A binder to this site on bacterial thioredoxin faced a mixed chemical problem. The surface combined leucine and phenylalanine side chains with small polar residues, exposed loop backbone, and positively charged lysines and arginines. Covering nonpolar groups is generally favorable, but polar groups that lose their water need new partners.

The target sequence was: MRLLMIAAMLLLTTTAMAEIPSATDAVISQALTSGKPTVIDLGARTCIPCKKMAPILEGLSREYRSKASVLFIDVHEDKAAASKFRVQMIPTQIFFNGQGKEVKRHVGFMDRTDIVKELKAAGLK

The starting binder was a nanobody (VHH): QLQLVESGGGLVQAGGSMRLSCAASRNLDFYIVGWHRQAPGKQRELVAKILGEATGYADSVKGRFTISRDNTKNTVYLQMNSLKVEDTAVYYCAAHEVTEDPEYWGQGTQVTVSS

A model of the two together, with the target as the first chain:
């Protein structure tokens, strides 16, 4: 009986919140050619509004995984990304339609409701 | 300014093959490049697109058409196999940078498939 309680406690500790990994160029290219709408958040893991974005992006990525691409780029890991996407301030969210064309961008923190609204405008569903 | 020039069109018998080329005036890194076609009396439709190594196809051409690129020549290709009379159209190359609104279009090349 005592050994089973230790195993159960170890399983509970593995459910800590995960951040989505920084998207590679291959992942971005696949998303933008998929026919689905995409949101890319360019940010970092340390800035305060970027930290607030992380759980929102992770939840949306899980919820919409078959209908939209919800991506994150860490501009400190991918030093070319800010220039490629013409981003001067972080966090910035960029929305792409199913043809891979940018349709909107927003600078600063963006909550779940507003992200879903812009995904719908970009063709979600 | 990005300029796109299509070539390789012409007349081909049904069941045949043809390769179209889209030559760009500059490097196509971070551009989504697509082949579109317009048959007489029909709307223009996307048939294939490429960004990096990622590709996408219209259902009507999957398994028959292949889009590819050669970055050393700033050129995107459309290999068309098992051609059908229904593939007869003007084929256009189009490109846009993923963060830019403007699209750039070539002038088109005629593909005619005879039975």
């Amino acid at each position: 009986m005592r050994l089973l309680m230790i195993a159960a406690m170890l399983l509970l500790t593995t459910t800590a919140m995960a951040e989505i990994p920084s998207a590679t160029d291959a992942v971005i290219s696949q998303a933008l050619t998929s026919g689905k709408p995409t949101v890319i958040d360019l940010g970092a893991r340390t800035c305060i509004p970027c930290k607030k974005m992380a759980p929102i992006l992770e939840g949306l990525s899980r919820e919409y995984r078959s209908k939209a691409s919800v991506l994150f780029i860490d501009v400190h890991e991918d030093k070319a990304a800010a220039s490629k996407f013409r981003v001067q301030m972080i966090p910035t969210q960029i929305f792409f339609n199913g043809q891979g064309k940018e349709v909107k961008r927003h600078v600063g923190f963006m909550d779940r409701t507003d992200i879903v609204k812009e995904l719908k405008a970009a063709g979600l569903k | 300014q990005l300029q796109l020039v299509e070539s390789g069109g012409g007349l081909v018998q049904a069941g045949g093959s043809m390769r179209l080329s889209c030559a760009a005036s500059r490097n196509l890194d971070f551009y989504i490049v697509g082949w579109h076609r317009q048959a007489p009396g029909k709307q223009r439709e996307l048939v294939a697109k490429i960004l990096g190594e990622a590709t996408g196809y219209a259902d009507s051409v999957k398994g028959r058409f292949t889009i590819s690129r050669d970055n050393t020549k700033n050129t995107v290709y459309l290999q068309m196999n098992s051609l059908k009379v229904e593939d007869t159209a003007v084929y256009y190359c189009a490109a846009h940078e993923v963060t830019e609104d403007p699209e750039y279009w070539g002038q088109g090349t005629q593909v005619t498939v005879s039975s």

Residues are numbered sequentially along each chain, not by an antibody scheme. All structures and effects described here came from computation, and none was measured in an experiment. Each mutant was made from the current lead, the best design up to that point, and compared with it.

## Mutant 1: position 55

Threonine 55, in the binder's CDR2 loop, was mutated to isoleucine. The threonine had only grazed target Thr33.

The change was predicted to be damaging and was dropped. No reliable binding pose emerged, which so marginal a contact did not explain.

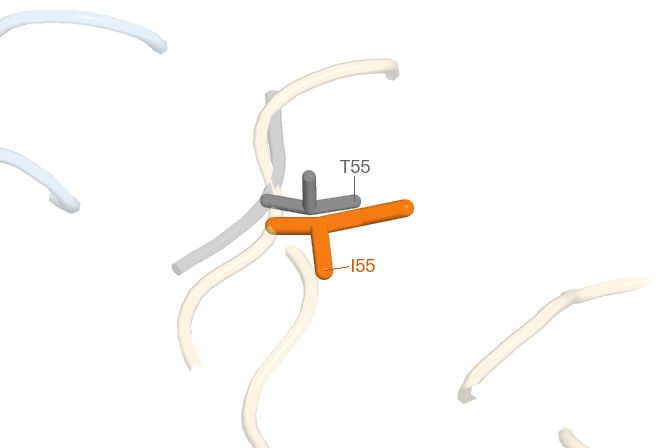
Threonine 55 to isoleucine, with no target residue near enough to draw; close-ups show old side chains in gray, new ones in orange and target residues in blue. Throughout, dashed lines are the polar contacts of just the one model drawn; the text follows the consensus of the predictions, so the two can differ.

## Mutant 2: position 96

In CDR3, histidine 96, which rested against target Lys101, was changed to phenylalanine.

This mutant was predicted to bind more tightly and became the current lead. The new ring touched target Gly100 as well as Lys101. A nonpolar face probably suited the flat glycine backbone and the lysine's hydrocarbon stem.

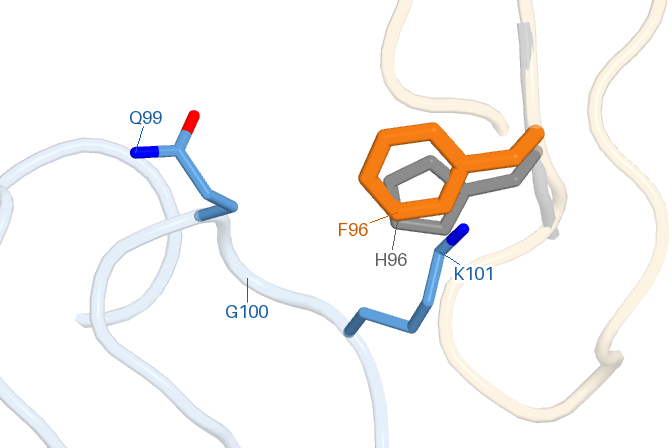
Histidine 96 to phenylalanine, with target Gln99, Gly100 and Lys101.

## Mutant 3: position 97

Glutamate 97, a CDR3 residue that formed a salt bridge with target Arg86, was mutated to alanine.

Weaker binding was predicted, so the glutamate stayed. The complex could not be modelled with confidence, perhaps because the charge pair had helped to position the loop.

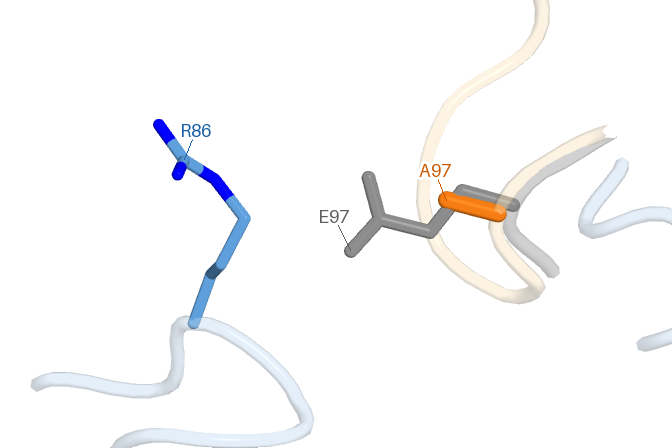
Glutamate 97 to alanine, with target Arg86.

## Mutant 4: positions 56 and 100

This mutant combined glycine 56 to lysine in CDR2 with glutamate 100 to arginine in CDR3. The glycine had no consistent contact, while the glutamate lay against target Arg86 in a salt bridge.

The pair was predicted to be highly advantageous, and both mutations were carried forward. Lys56 reached target Ser34, Arg100 lay against Arg86 despite their like charges, and binder Glu103 regained a salt bridge to target Lys101 seen in the starting design. Arginines can stack their flat charged ends, which may have eased the repulsion, but neither mutation could be credited alone.

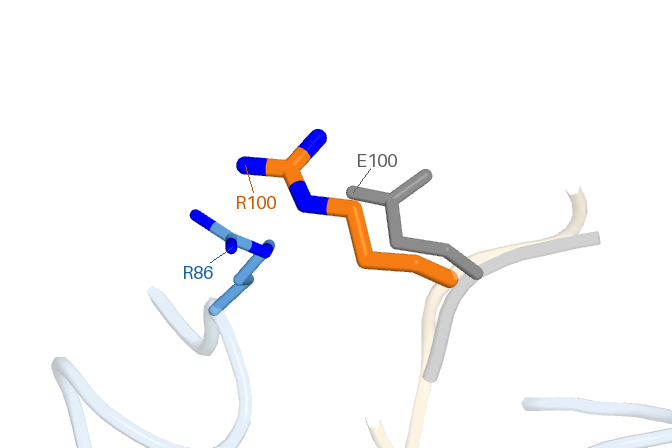
Glutamate 100 to arginine, with target Arg86.

## Mutant 5: positions 51 and 98

Leucine 51 was changed to asparagine in CDR2, and valine 98 to glutamate in CDR3. On the target, the leucine had touched Ser29 and Leu32, and the valine Leu32 and Phe96.

Predicted binding was much weaker, with no dependable pose, and the lead was unchanged. Burying polar or charged groups against this nonpolar patch was probably costly.

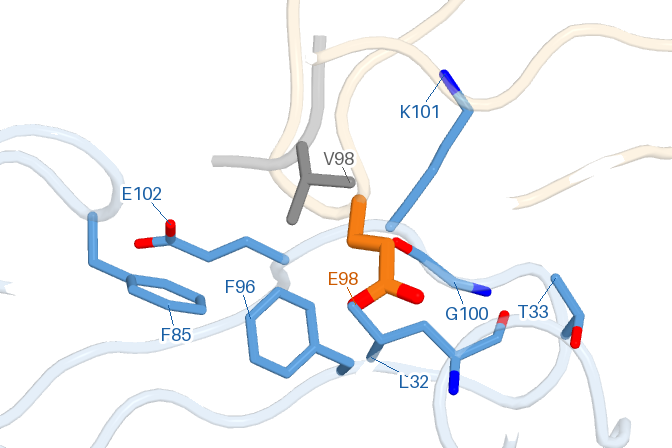
Valine 98 to glutamate, overlaid on the lead's pose, with target residues including Leu32, Phe85 and Phe96.

## Mutant 6: positions 49 and 56

Two CDR2 mutations came together, lysine 49 to tyrosine and lysine 56 to serine. The lysines had contacted target Thr33 and Ser34, respectively.

The combination was predicted to be severely damaging and was discarded. The binder could not be placed reliably. A rigid ring may have fitted poorly at 49, or serine may have lacked reach at 56.

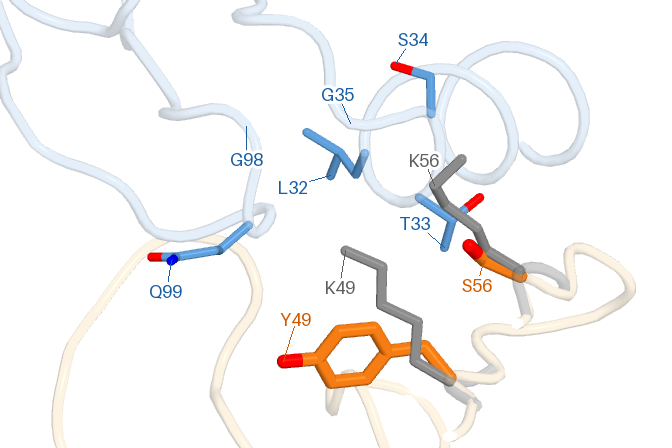
Lysine 49 to tyrosine and lysine 56 to serine, overlaid on the lead's pose near target Thr33, Ser34 and Gly98.

## Mutant 7: positions 54 and 100

Alanine 54 in CDR2 was mutated to serine, and arginine 100 back to glutamate. The alanine had nestled against target Ser29, Gln30 and Thr33, and the arginine against Arg86.

This mutant was predicted to bind more weakly and was not kept. Ser54 added a hydrogen bond to the Gln30 backbone, Glu100 restored its salt bridge, and binder Lys56 traded packing on target Ser34 for a hydrogen bond to its backbone. The new polar pairings may not have repaid the cost of shedding water.

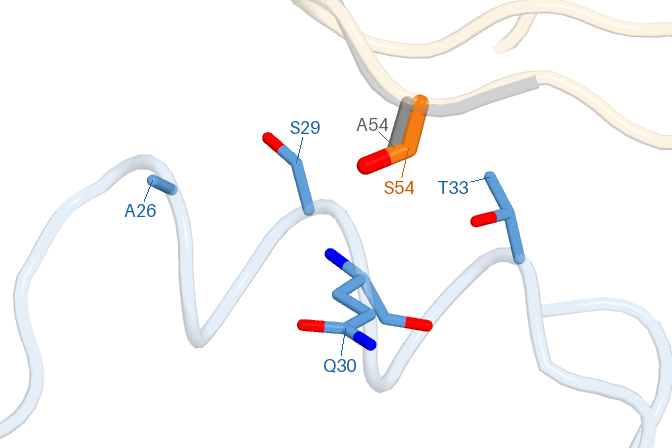
Alanine 54 to serine, with target Ala26, Ser29, Gln30 and Thr33.

## Mutant 8: positions 98 and 100

Valine 98 to alanine was paired with arginine 100 to tyrosine. The valine had covered target Leu32 and Phe96, while the arginine adjoined target Arg86.

Together they were predicted to be damaging, and the lead stood. Tyr100 still touched Arg86. Ala98 kept target Phe96 and gained a backbone hydrogen bond with target Glu102, but no longer reached Leu32, a plausible contributor to the loss.

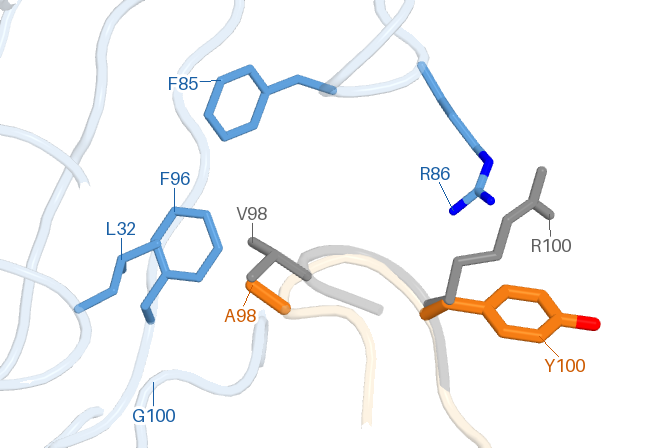
Valine 98 to alanine and arginine 100 to tyrosine, near target Leu32, Arg86 and Phe96.

## Mutant 9: positions 51 and 99

Leucine 51 was changed to tryptophan, and threonine 99 in CDR3 to methionine. The leucine had sat on target Ser29 and Leu32, and the threonine on target Phe85 and Phe96.

Far weaker binding was predicted, and neither mutation was retained. No convincing pose was found. Both replacements were hydrophobic but larger, suggesting limited room at one or both positions.

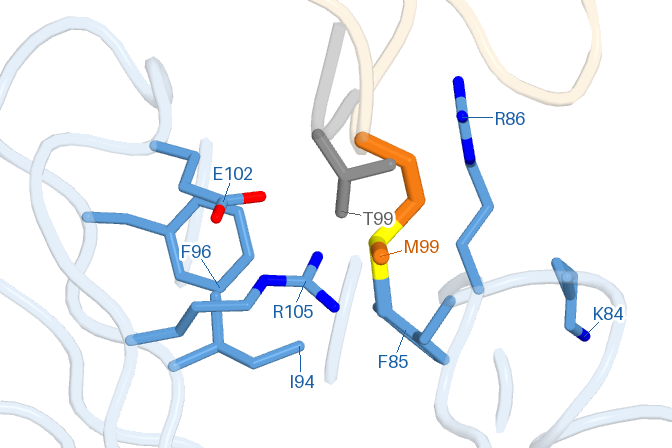
Threonine 99 to methionine, with target residues including Phe85, Ile94 and Phe96.

## Mutant 10: positions 100 and 103

Within CDR3, arginine 100 was mutated to glutamine and glutamate 103 to isoleucine. The arginine had lain beside target Arg86, and the glutamate had paired with target Lys101.

The mutant was predicted to bind more weakly and was set aside. Gln100 touched Arg86 and made a backbone hydrogen bond to Lys101, and binder Leu51 gained contact with target Thr33. Ile103, however, only brushed Lys101, so the lost salt bridge may have outweighed these gains.

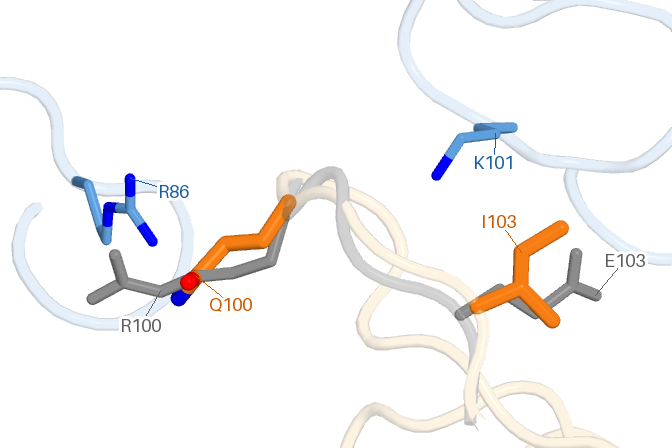
Arginine 100 to glutamine and glutamate 103 to isoleucine, with target Arg86 and Lys101.

## Mutant 11: position 31

Tyrosine 31, a CDR1 residue with no lasting target contact, was changed to phenylalanine.

Removing the hydroxyl was predicted to be advantageous, giving a new lead. Phe31 made no consistent contact either, so the contacts offered no explanation.

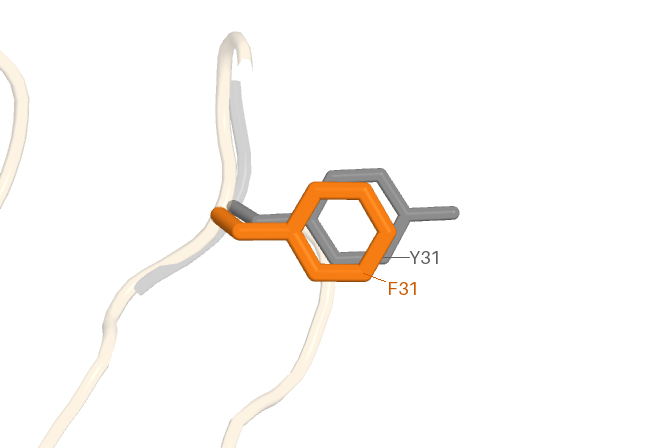
Tyrosine 31 to phenylalanine, with no target residue close enough to show.

## Mutant 12: position 99

Threonine 99 was mutated to glutamine. It had touched target Phe85 and Phe96 and made a backbone hydrogen bond to target Arg86.

The mutation was predicted to be very damaging, and threonine remained. No trustworthy pose resulted. Like methionine, glutamine is longer than threonine, so this spot may have required a compact side chain.

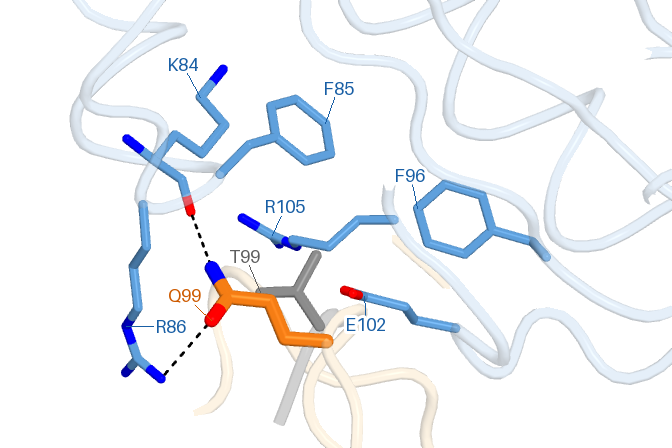
Threonine 99 to glutamine, near target Phe85, Arg86 and Phe96.

## Mutant 13: position 51

Leucine 51, lying against target Ser29 and Leu32, was changed to aspartate.

This mutant was predicted to bind much more weakly and was rejected. It had no well-defined pose, probably because a charge was a poor partner for Leu32. Together with the asparagine and tryptophan mutants, this suggested a need for both moderate size and nonpolar character.

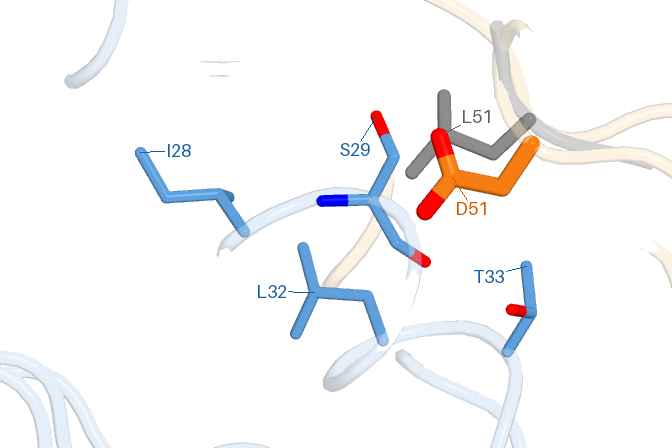
Leucine 51 to aspartate, overlaid on the lead's pose, with target Ile28, Ser29, Leu32 and Thr33.

## Mutant 14: position 96

The binder's phenylalanine 96, which covered target Gly100 and Lys101, was mutated to tyrosine.

The added hydroxyl was predicted to be strongly damaging, so phenylalanine was kept. Tyr96 still touched Lys101 and hydrogen-bonded to the backbone of target Gln99, but lost Gly100. Binder Val98 gained a backbone hydrogen bond with target Glu102. Satisfying the hydroxyl may have shifted the ring off Gly100, which the original polar histidine had also missed.

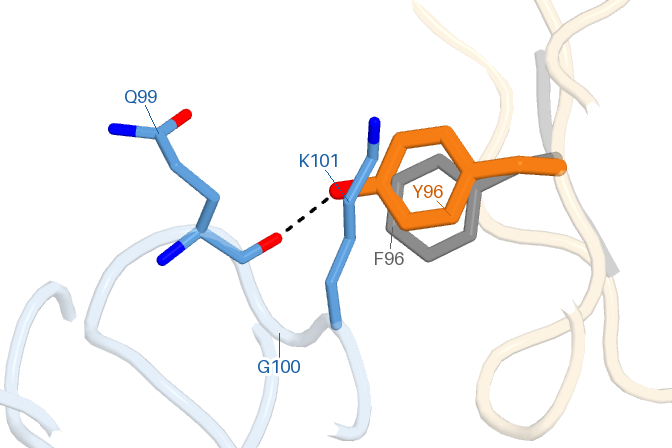
Phenylalanine 96 to tyrosine, with target Gln99, Gly100 and Lys101.

## Mutant 15: positions 30 and 96

Phenylalanine 30 to valine in CDR1 accompanied phenylalanine 96 to glutamine in CDR3. The first ring had contacted target Lys84 and Phe85, and the second Gly100 and Lys101.

Predicted binding fell sharply, leaving the lead in place. The pose was uncertain, plausibly because two broad packing surfaces were gone, though their shares could not be separated.

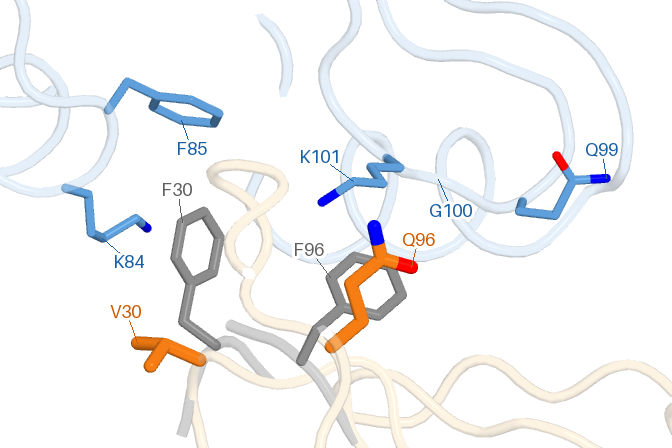
Phenylalanine 30 to valine and phenylalanine 96 to glutamine, overlaid on the lead's pose near target Lys84, Phe85, Gly100 and Lys101.

## Mutant 16: positions 56 and 103

Lysine 56 was changed to asparagine, and glutamate 103 to aspartate. The lysine had touched target Ser34, while the glutamate held no steady contact in the model of this lead.

Tighter binding was predicted, and both mutations were adopted. Asn56 hydrogen-bonded to the backbone of target Thr33, Asp103 formed a salt bridge with target Lys101, and binder Ala54 regained contact with target Gln30. The shorter side chains may have held their partners with less loss of flexibility, but neither was tested alone.

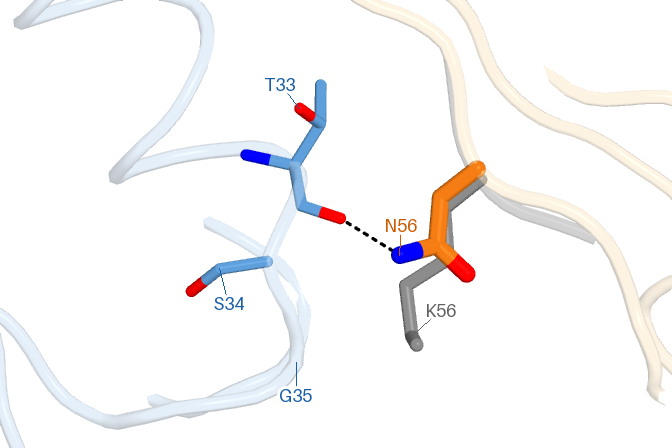
Lysine 56 to asparagine, with target Thr33, Ser34 and Gly35.

## What the predictions favored

Mutant 16 was the best design overall and was predicted to bind much more tightly than the start, with a confidently modelled interface. It differed from the start by Phe31, Asn56, Phe96, Arg100 and Asp103.

Its sequence was: QLQLVESGGGLVQAGGSMRLSCAASRNLDFFIVGWHRQAPGKQRELVAKILGEATNYADSVKGRFTISRDNTKNTVYLQMNSLKVEDTAVYYCAAFEVTRDPDYWGQGTQVTVSS

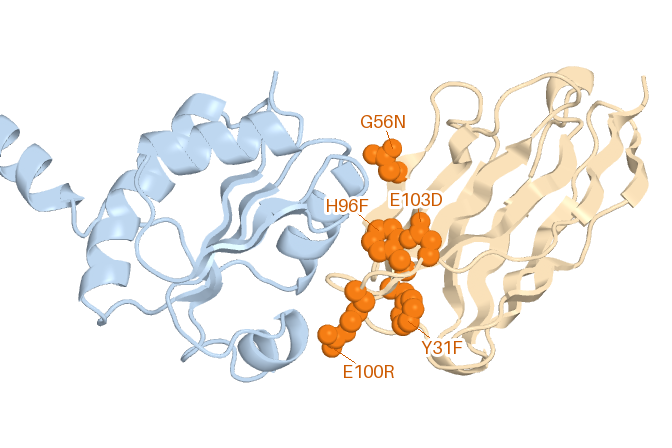
The final complex, with the target in pale blue, the binder in pale orange and side chains that differ from the start as orange spheres.

The predictions favored closely fitted, largely nonpolar packing. Binder Leu51 and Val98 covered target Leu32, and compact Thr99 met target Phe85 and Phe96. The binder's own Phe96 lay over target Gly100 and Lys101, while its Phe30 rested on target Lys84 and Phe85.

Around this packing, the favored design placed acids at 97 and 103 for the basic part of the target, alanine at 54 against the helix, and lysine at 49 and asparagine at 56 to hydrogen-bond with target backbone. Position 100 did not need to be acidic, although arginine was only assessed alongside other mutations. Phenylalanine was preferred to tyrosine at 31 for no visible reason.

The predictions argued against charge at 51, longer side chains at 99, polar groups at 96 and removing the acid at 97. Paired mutations also cautioned against bulk at 51 and against shrinking or charging 98. An extra hydrogen bond or salt bridge did not by itself ensure tighter predicted binding, particularly where packing was lost.